# Nanobody mutations against a Selenomonas single-stranded DNA-binding protein

The target is a single-stranded DNA-binding protein from Selenomonas.

Target sequence: MNIWSGSGRLTKEPEVRYTKAGTCVCRLNIAVDDGYGEKKQTYFLPVTVWDKFGEVCSRSLVKGQKVTIAGKIAQHSYEKDGMKRSAIEIIAREVEFGEKPKGYTGSMDDDGREIPGHIVSDDDIPF

Starting nanobody, numbered sequentially along the chain rather than by an antibody scheme: QVQLQESGGGLVQAGGSLRLSCAASGQTDSIYEMGWFRQAPGKEREFVALINWYTDRTYYADSVQGRFTISRDNAETTVYLQMNSLKPEDTAVYYCAALAYDPDNFDGDMNYWGQGTQVTVSS

Structure prediction before any mutation:
């Protein structure tokens, strides 16, 4: 069983790219606070969102926006400067869109309401 | 680093079938997507089929939809391309390709390629 869930705020705008097959990949970078007061620690975690749901995230989320994420941890081995290294990321199954940052004057849906965050469709998330 | 090795190419009559394999080795935990591209003489390399390692979604070029099936074996980090109802226009060098994690680059382009295996479909 490999499950991660947590809440955080985007540290920058979403990054979106398309593979040569035309699949969408969206990168979110989030700051996740753990604890409170003087013992609070902040972790900076990359989150990858694939396909149609990734495209929705890229259009709908902004820097500073709160998100709640459910997914799994992936660990990647790679070599840099002749040294073996590893990195982790979160592969999202679900991203719930939270509050926009203070002062945001924003994105609106077709009826003029602020866009709430949800998974686009279960059909778009096969795991 | 990831290395990709294709096998299974050859000569087959039109209407026949062939199964390609591609085994990945090295730092295979970095792989996001694996699949197949092909290049016929005098043409640009084109997408054939792809599987995403995390979503298990499969993607096909229109020209092969319904005839080709991509699948994978997680234990061996291997993808297969089952090619049915082959046509002379399927004649090409078939390349295995992978998109893998890169800490310095987020551009979505396949970053590992095999050497290619020839598929020839005679009429």

All structures and binding outcomes described here were computed, not measured.

## 1. Y101F

Y101F, in the nanobody's CDR3, was predicted to bind worse than the starting design. The tyrosine lay against target strand residues H76, Y78 and A87, and phenylalanine met the same residues. The mutation removed only the hydroxyl, which had no identified hydrogen bond to the target, so the contacts did not explain the loss. The starting design remained the current lead.

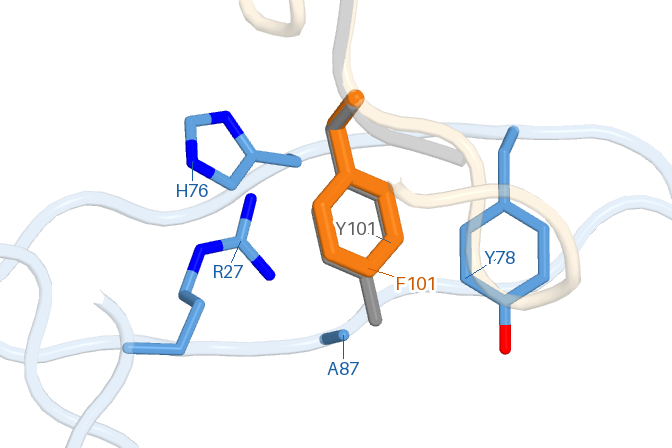
Y101F near target R27, H76, Y78 and A87, with the old side chain in gray, the new one in orange and target residues in blue. Each close-up shows one of several predicted models, with close polar atoms joined by dashes; the text goes by what most predictions agree on, which may be fewer bonds.

## 2. G108A

G108A, also in CDR3, scored above the starting design. Glycine had only grazed target Y18, T19 and K20, whereas alanine settled against the strand formed by R17, Y18 and T19. Nearby, nanobody F106 gained a contact with target V16.

The added methyl group probably filled a small space that glycine left empty. Alanine also restricts backbone motion, which may have helped hold the loop against the strand. This variant became the current lead.

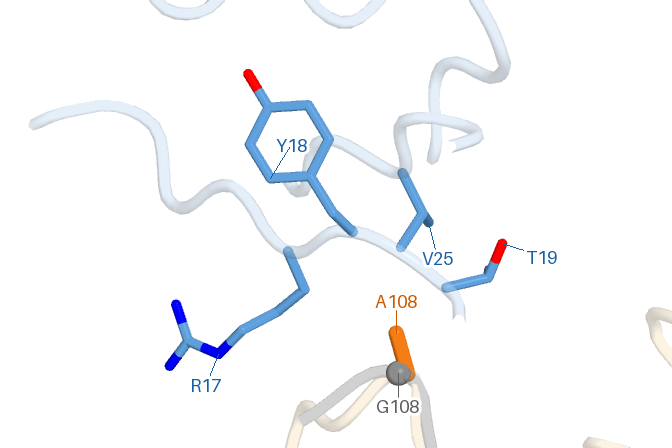
G108A beside target R17, Y18, T19 and V25.

## 3. Y101F

With A108 in place, Y101F scored below the current lead. Either ring at this position contacted target H76, Y78 and A87. Elsewhere, nanobody Y54 picked up target K72, while nanobody Y32 lost its contact with H76. Those shifts suggested a small adjustment of the interface, although they did not establish why the hydroxyl mattered. Y101 was kept.

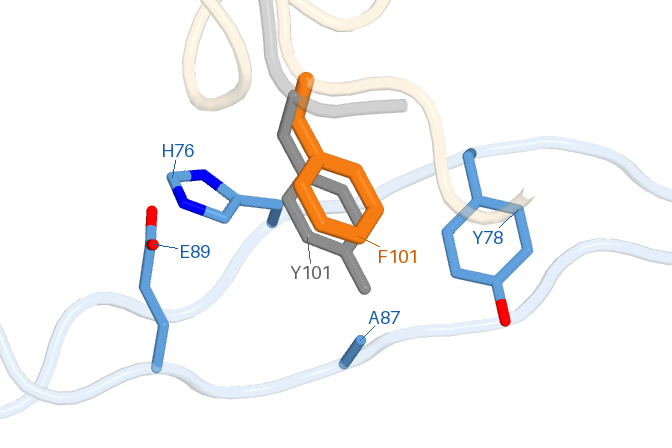
Y101F with target H76, Y78, A87 and E89.

## 4. Y101S

Predicted affinity was far lower for Y101S than for the current lead. Tyrosine had covered target H76, Y78 and A87, but the serine variant could not be placed reliably on the target, so its contacts could not be interpreted.

Serine has a hydroxyl but neither the reach nor the broad face of a ring. Since phenylalanine had cost less, a reasonable inference was that the ring did most of the work here and that the complete tyrosine side chain fitted best. The mutation was dropped.

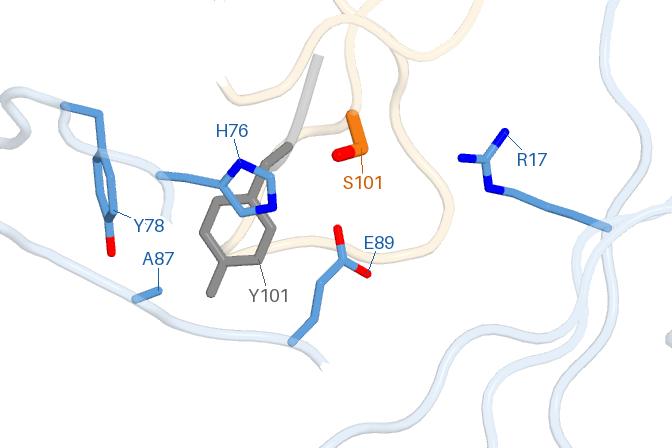
Y101S in the region of target R17, H76, Y78, A87 and E89.

## 5. Y54L

Y54L, in CDR2, was strongly disfavored by the calculation relative to the current lead. Tyrosine had rested on target strand residues A74 and I91. Leucine kept I91 and touched W50, but no longer reached A74.

This patch is nonpolar, so leucine was chemically compatible with it. The difficulty was more likely shape, because a short, branched side chain cannot span a surface the way a flat ring does. Y54 stayed.

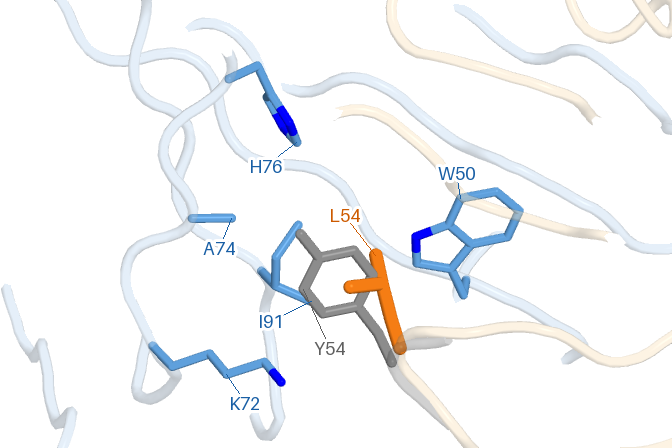
Y54L among target W50, K72, A74, H76 and I91.

## 6. F106L

The CDR3 mutation F106L was predicted to bind worse than the current lead. Phenylalanine had lain across two target strand segments, contacting E15, V16 and R17 on one and V25, C26 and R27 on the other. Its backbone also formed a hydrogen bond to R17.

Leucine made only glancing contact with R17 and R27, and the hydrogen bond disappeared. Arginine and glutamate have carbon-rich stems that can support a ring, and leucine apparently covered too little of that surface. The current lead was unchanged.

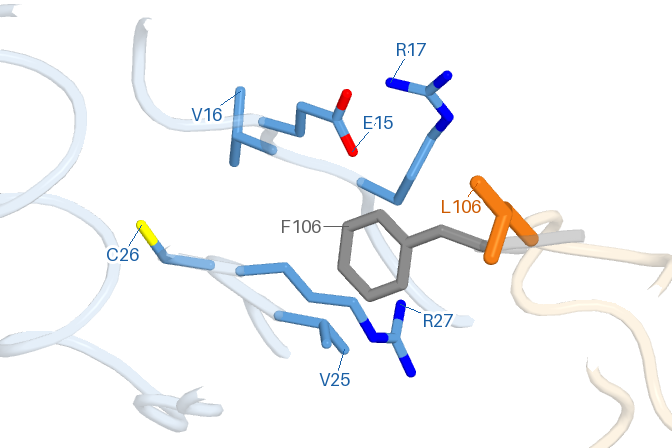
F106L facing target E15, V16, R17, V25, C26 and R27.

## 7. F106W

F106W also scored below the current lead. Tryptophan preserved much of phenylalanine's footprint, touching target E15, V16, R17, V25 and R27, but lost C26 and the backbone hydrogen bond to R17. Nanobody L50 made closer contact with target A21.

An aromatic side chain alone was therefore not enough. The larger ring system may have moved the backbone out of position, illustrating how a side-chain mutation can cost a main-chain interaction. F106 was retained.

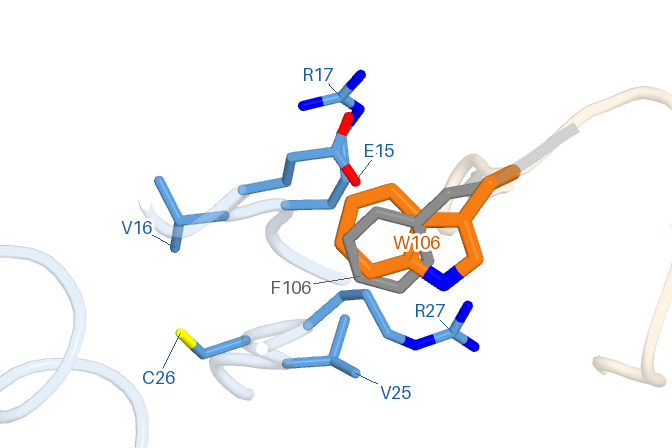
F106W with target E15, V16, R17, V25, C26 and R27.

## 8. F106Q

For F106Q, predicted affinity was lower than for the current lead. Glutamine's amide could in principle bond to the charged groups nearby, but it only brushed target E15, R17 and R27. A new hydrogen bond between nanobody T55 and target D51 did not make up the difference.

Leucine, tryptophan and glutamine had all lost the backbone hydrogen bond to R17. The simplest reading was that phenylalanine had the size and shape to cover this surface while keeping the backbone in place, and it stayed in the design.

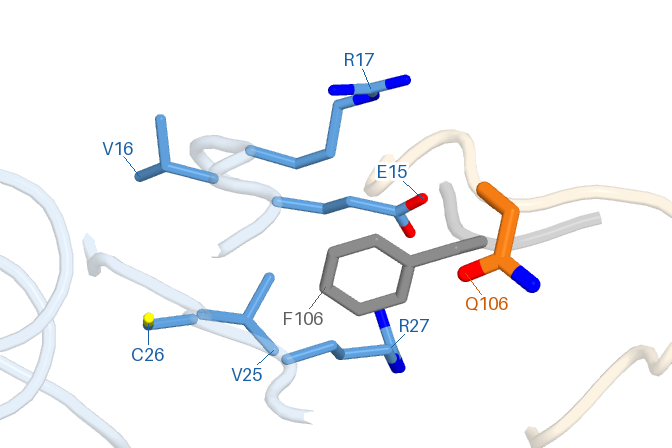
F106Q alongside target E15, V16, R17, V25, C26 and R27.

## 9. Y32K

Y32K, in CDR1, was predicted to bind far worse than the current lead. Tyrosine had contacted target W50, H76 and E89 and formed a hydrogen bond to E89. Lysine kept W50 and made a salt bridge with E89, but lost H76 and brought its positive charge close to target R27.

CDR2 contacts changed as well: nanobody Y54 gained W50 and hydrogen bonds to H76 and E89, while nanobody T55 lost W50. Repulsion from R27 and the missing ring probably outweighed the new interactions. A salt bridge has to be judged together with the other charges around it. Y32 was kept.

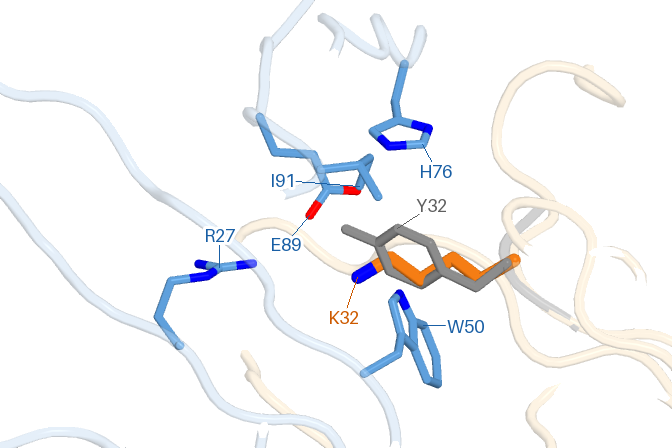
Y32K among target R27, W50, H76, E89 and I91.

## 10. A108L

A108L scored far below the current lead. Leucine retained alanine's contacts with target R17, Y18 and T19 and extended to V25, and nanobody L50 drew closer to target A21. However, contacts were lost between nanobody Y32 and target H76, nanobody F37 and target K20, and nanobody F106 and target E15.

These scattered losses suggested that the bulkier side chain had nudged the nanobody out of its fit. Taken with the glycine result, the space seemed to suit a methyl group but not a leucine. A108 was carried forward.

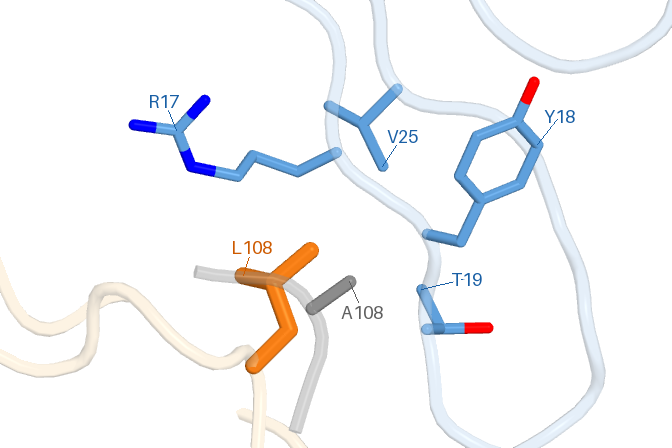
A108L against target R17, Y18, T19 and V25.

## 11. D107S

D107S, in CDR3, was favored by the calculation over the current lead. Both aspartate and serine made only marginal contact with target R17, so the contacts offered no explanation.

Aspartate had formed no salt bridge with that arginine, so there was little direct interaction to lose. Serine may have suited the loop's conformation or reduced charge crowding with nanobody D104 and D109, but both ideas were speculative. The variant D107S/G108A became the current lead.

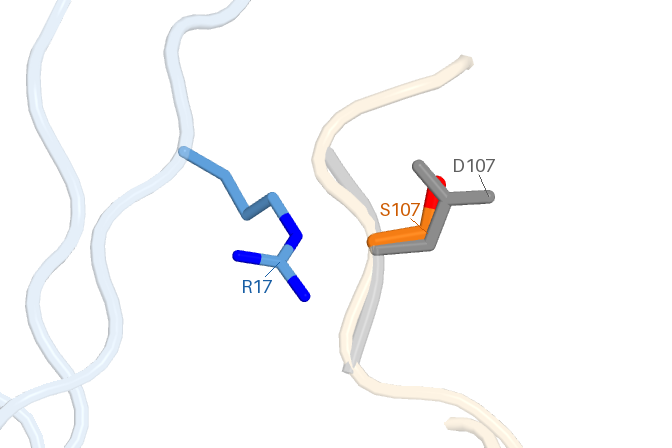
D107S next to target R17.

## 12. Y101F

On the D107S/G108A background, Y101F was again predicted to bind worse than the current lead. Phenylalanine preserved the contacts with target H76, Y78 and A87. Nanobody Y54 gained target K72, while nanobody Y32 lost H76 and nanobody F106 lost V16.

The preference for tyrosine had now held on three backgrounds. That made the prediction more persuasive, even though the hydroxyl's role remained unexplained. Y101 stayed.

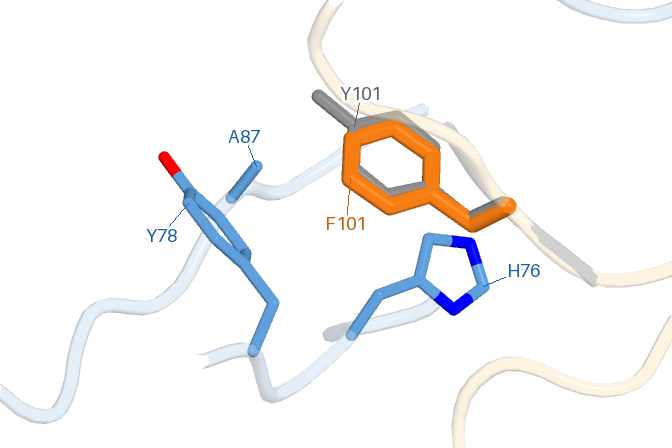
Y101F beside target H76, Y78 and A87.

## 13. L50I

L50I, in CDR2, scored about level with the current lead. Leucine had been at the edge of contact with target loop residue A21, and isoleucine sat more firmly against it. Meanwhile, nanobody F106 lost target V16. The two isomers have similar size and hydrophobicity, and moving the branch point apparently brought no net benefit. L50 was kept.

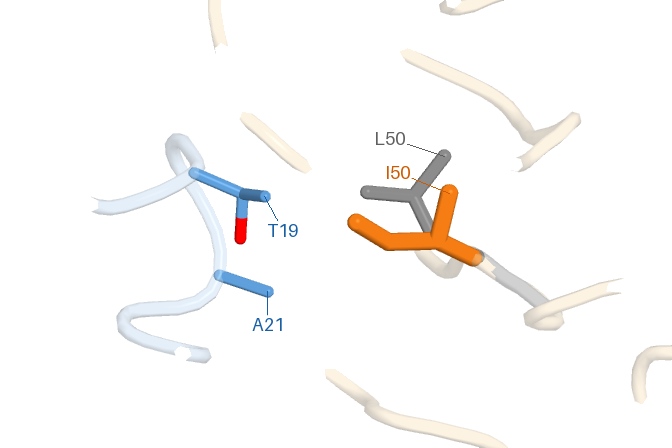
L50I near target T19 and A21.

## 14. E33L

Predicted affinity was higher with the CDR1 mutation E33L than for the current lead. Glutamate had formed a hydrogen bond to target T23 in the starting model, but by this stage it only skimmed T19, T23 and W50. Leucine rested directly against W50.

Nanobody Y32 also gained a hydrogen bond to target H76, Y54 gained contact with H76, and Y59 gained contact with target D51, although F106 lost target V16. A poorly paired carboxylate is costly to shield from water, so replacing it with a nonpolar group beside tryptophan plausibly explained the improvement. E33L/D107S/G108A became the current lead.

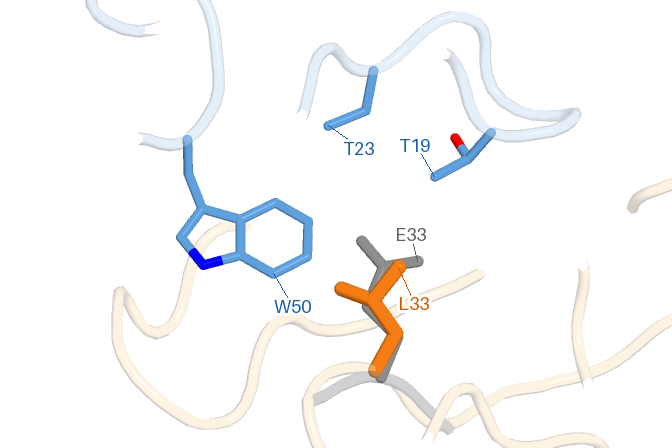
E33L with target T19, T23 and W50.

## 15. L33F

L33F left predicted affinity about the same as that of the current lead. Phenylalanine kept leucine's contact with target W50 and reached T19 and V25. Nanobody framework residue F47 gained target K20, and nanobody L50 gained T19 and A21, but Y54 lost target H76 and F106 lost target C26.

The gains and losses may have cancelled. Position 33 appeared to accept either nonpolar side chain, with no advantage from the larger one, and L33 was retained.

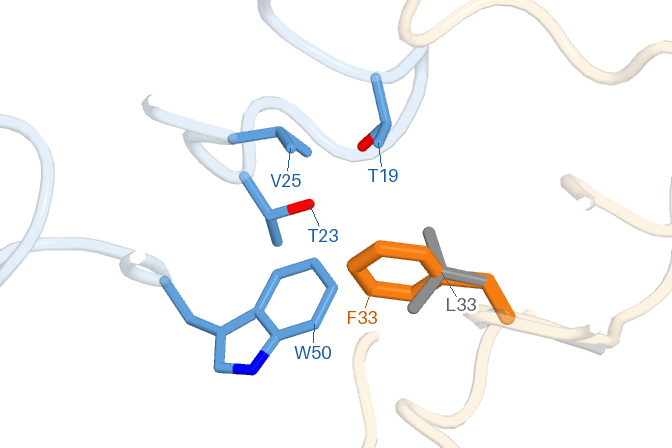
L33F among target T19, T23, V25 and W50.

## The final design

The best design overall was E33L/D107S/G108A. It was predicted to bind far better than the starting nanobody, and its interface was modelled with confidence.

Final sequence: QVQLQESGGGLVQAGGSLRLSCAASGQTDSIYLMGWFRQAPGKEREFVALINWYTDRTYYADSVQGRFTISRDNAETTVYLQMNSLKPEDTAVYYCAALAYDPDNFSADMNYWGQGTQVTVSS

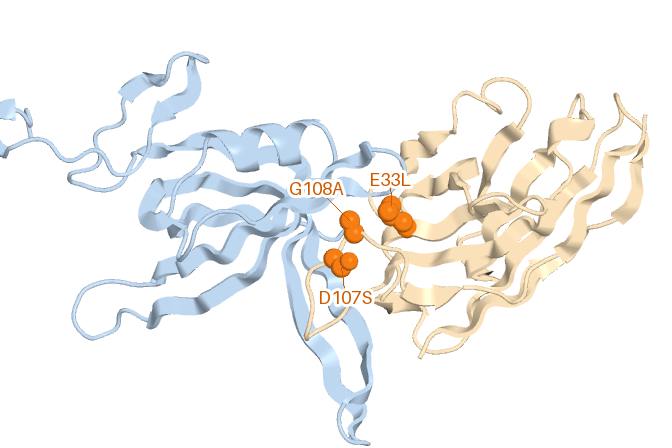
The whole final complex, with the target in pale blue, the nanobody in pale orange and side chains that differ from the start as orange spheres.

## What the predictions favor for this target

The predictions favored aromatic side chains fitted to the target's strands. Nanobody Y32 met W50, H76 and E89, Y54 covered A74, H76 and I91, and Y101 lay against H76, Y78 and A87. F106 spanned the surface around R17 and R27 while keeping its backbone bonded to R17. Every replacement tried at these positions was disfavored.

The predicted gains came from positions adjoining those rings: a nonpolar residue at 33 against target W50, serine instead of aspartate at 107, and alanine at 108 against target R17, Y18 and T19. The final model also kept salt bridges from nanobody R57 to target D51 and from nanobody D104 to target K80, along with hydrogen bonds from nanobody D29 to target H76 and S77, though none of these positions was varied.

The calculations argued against removing the rings, enlarging F106, putting a bulky side chain at 108, or placing a positive charge at 32 near target R27. They favored side chains that filled the available space without disturbing the contacts around them.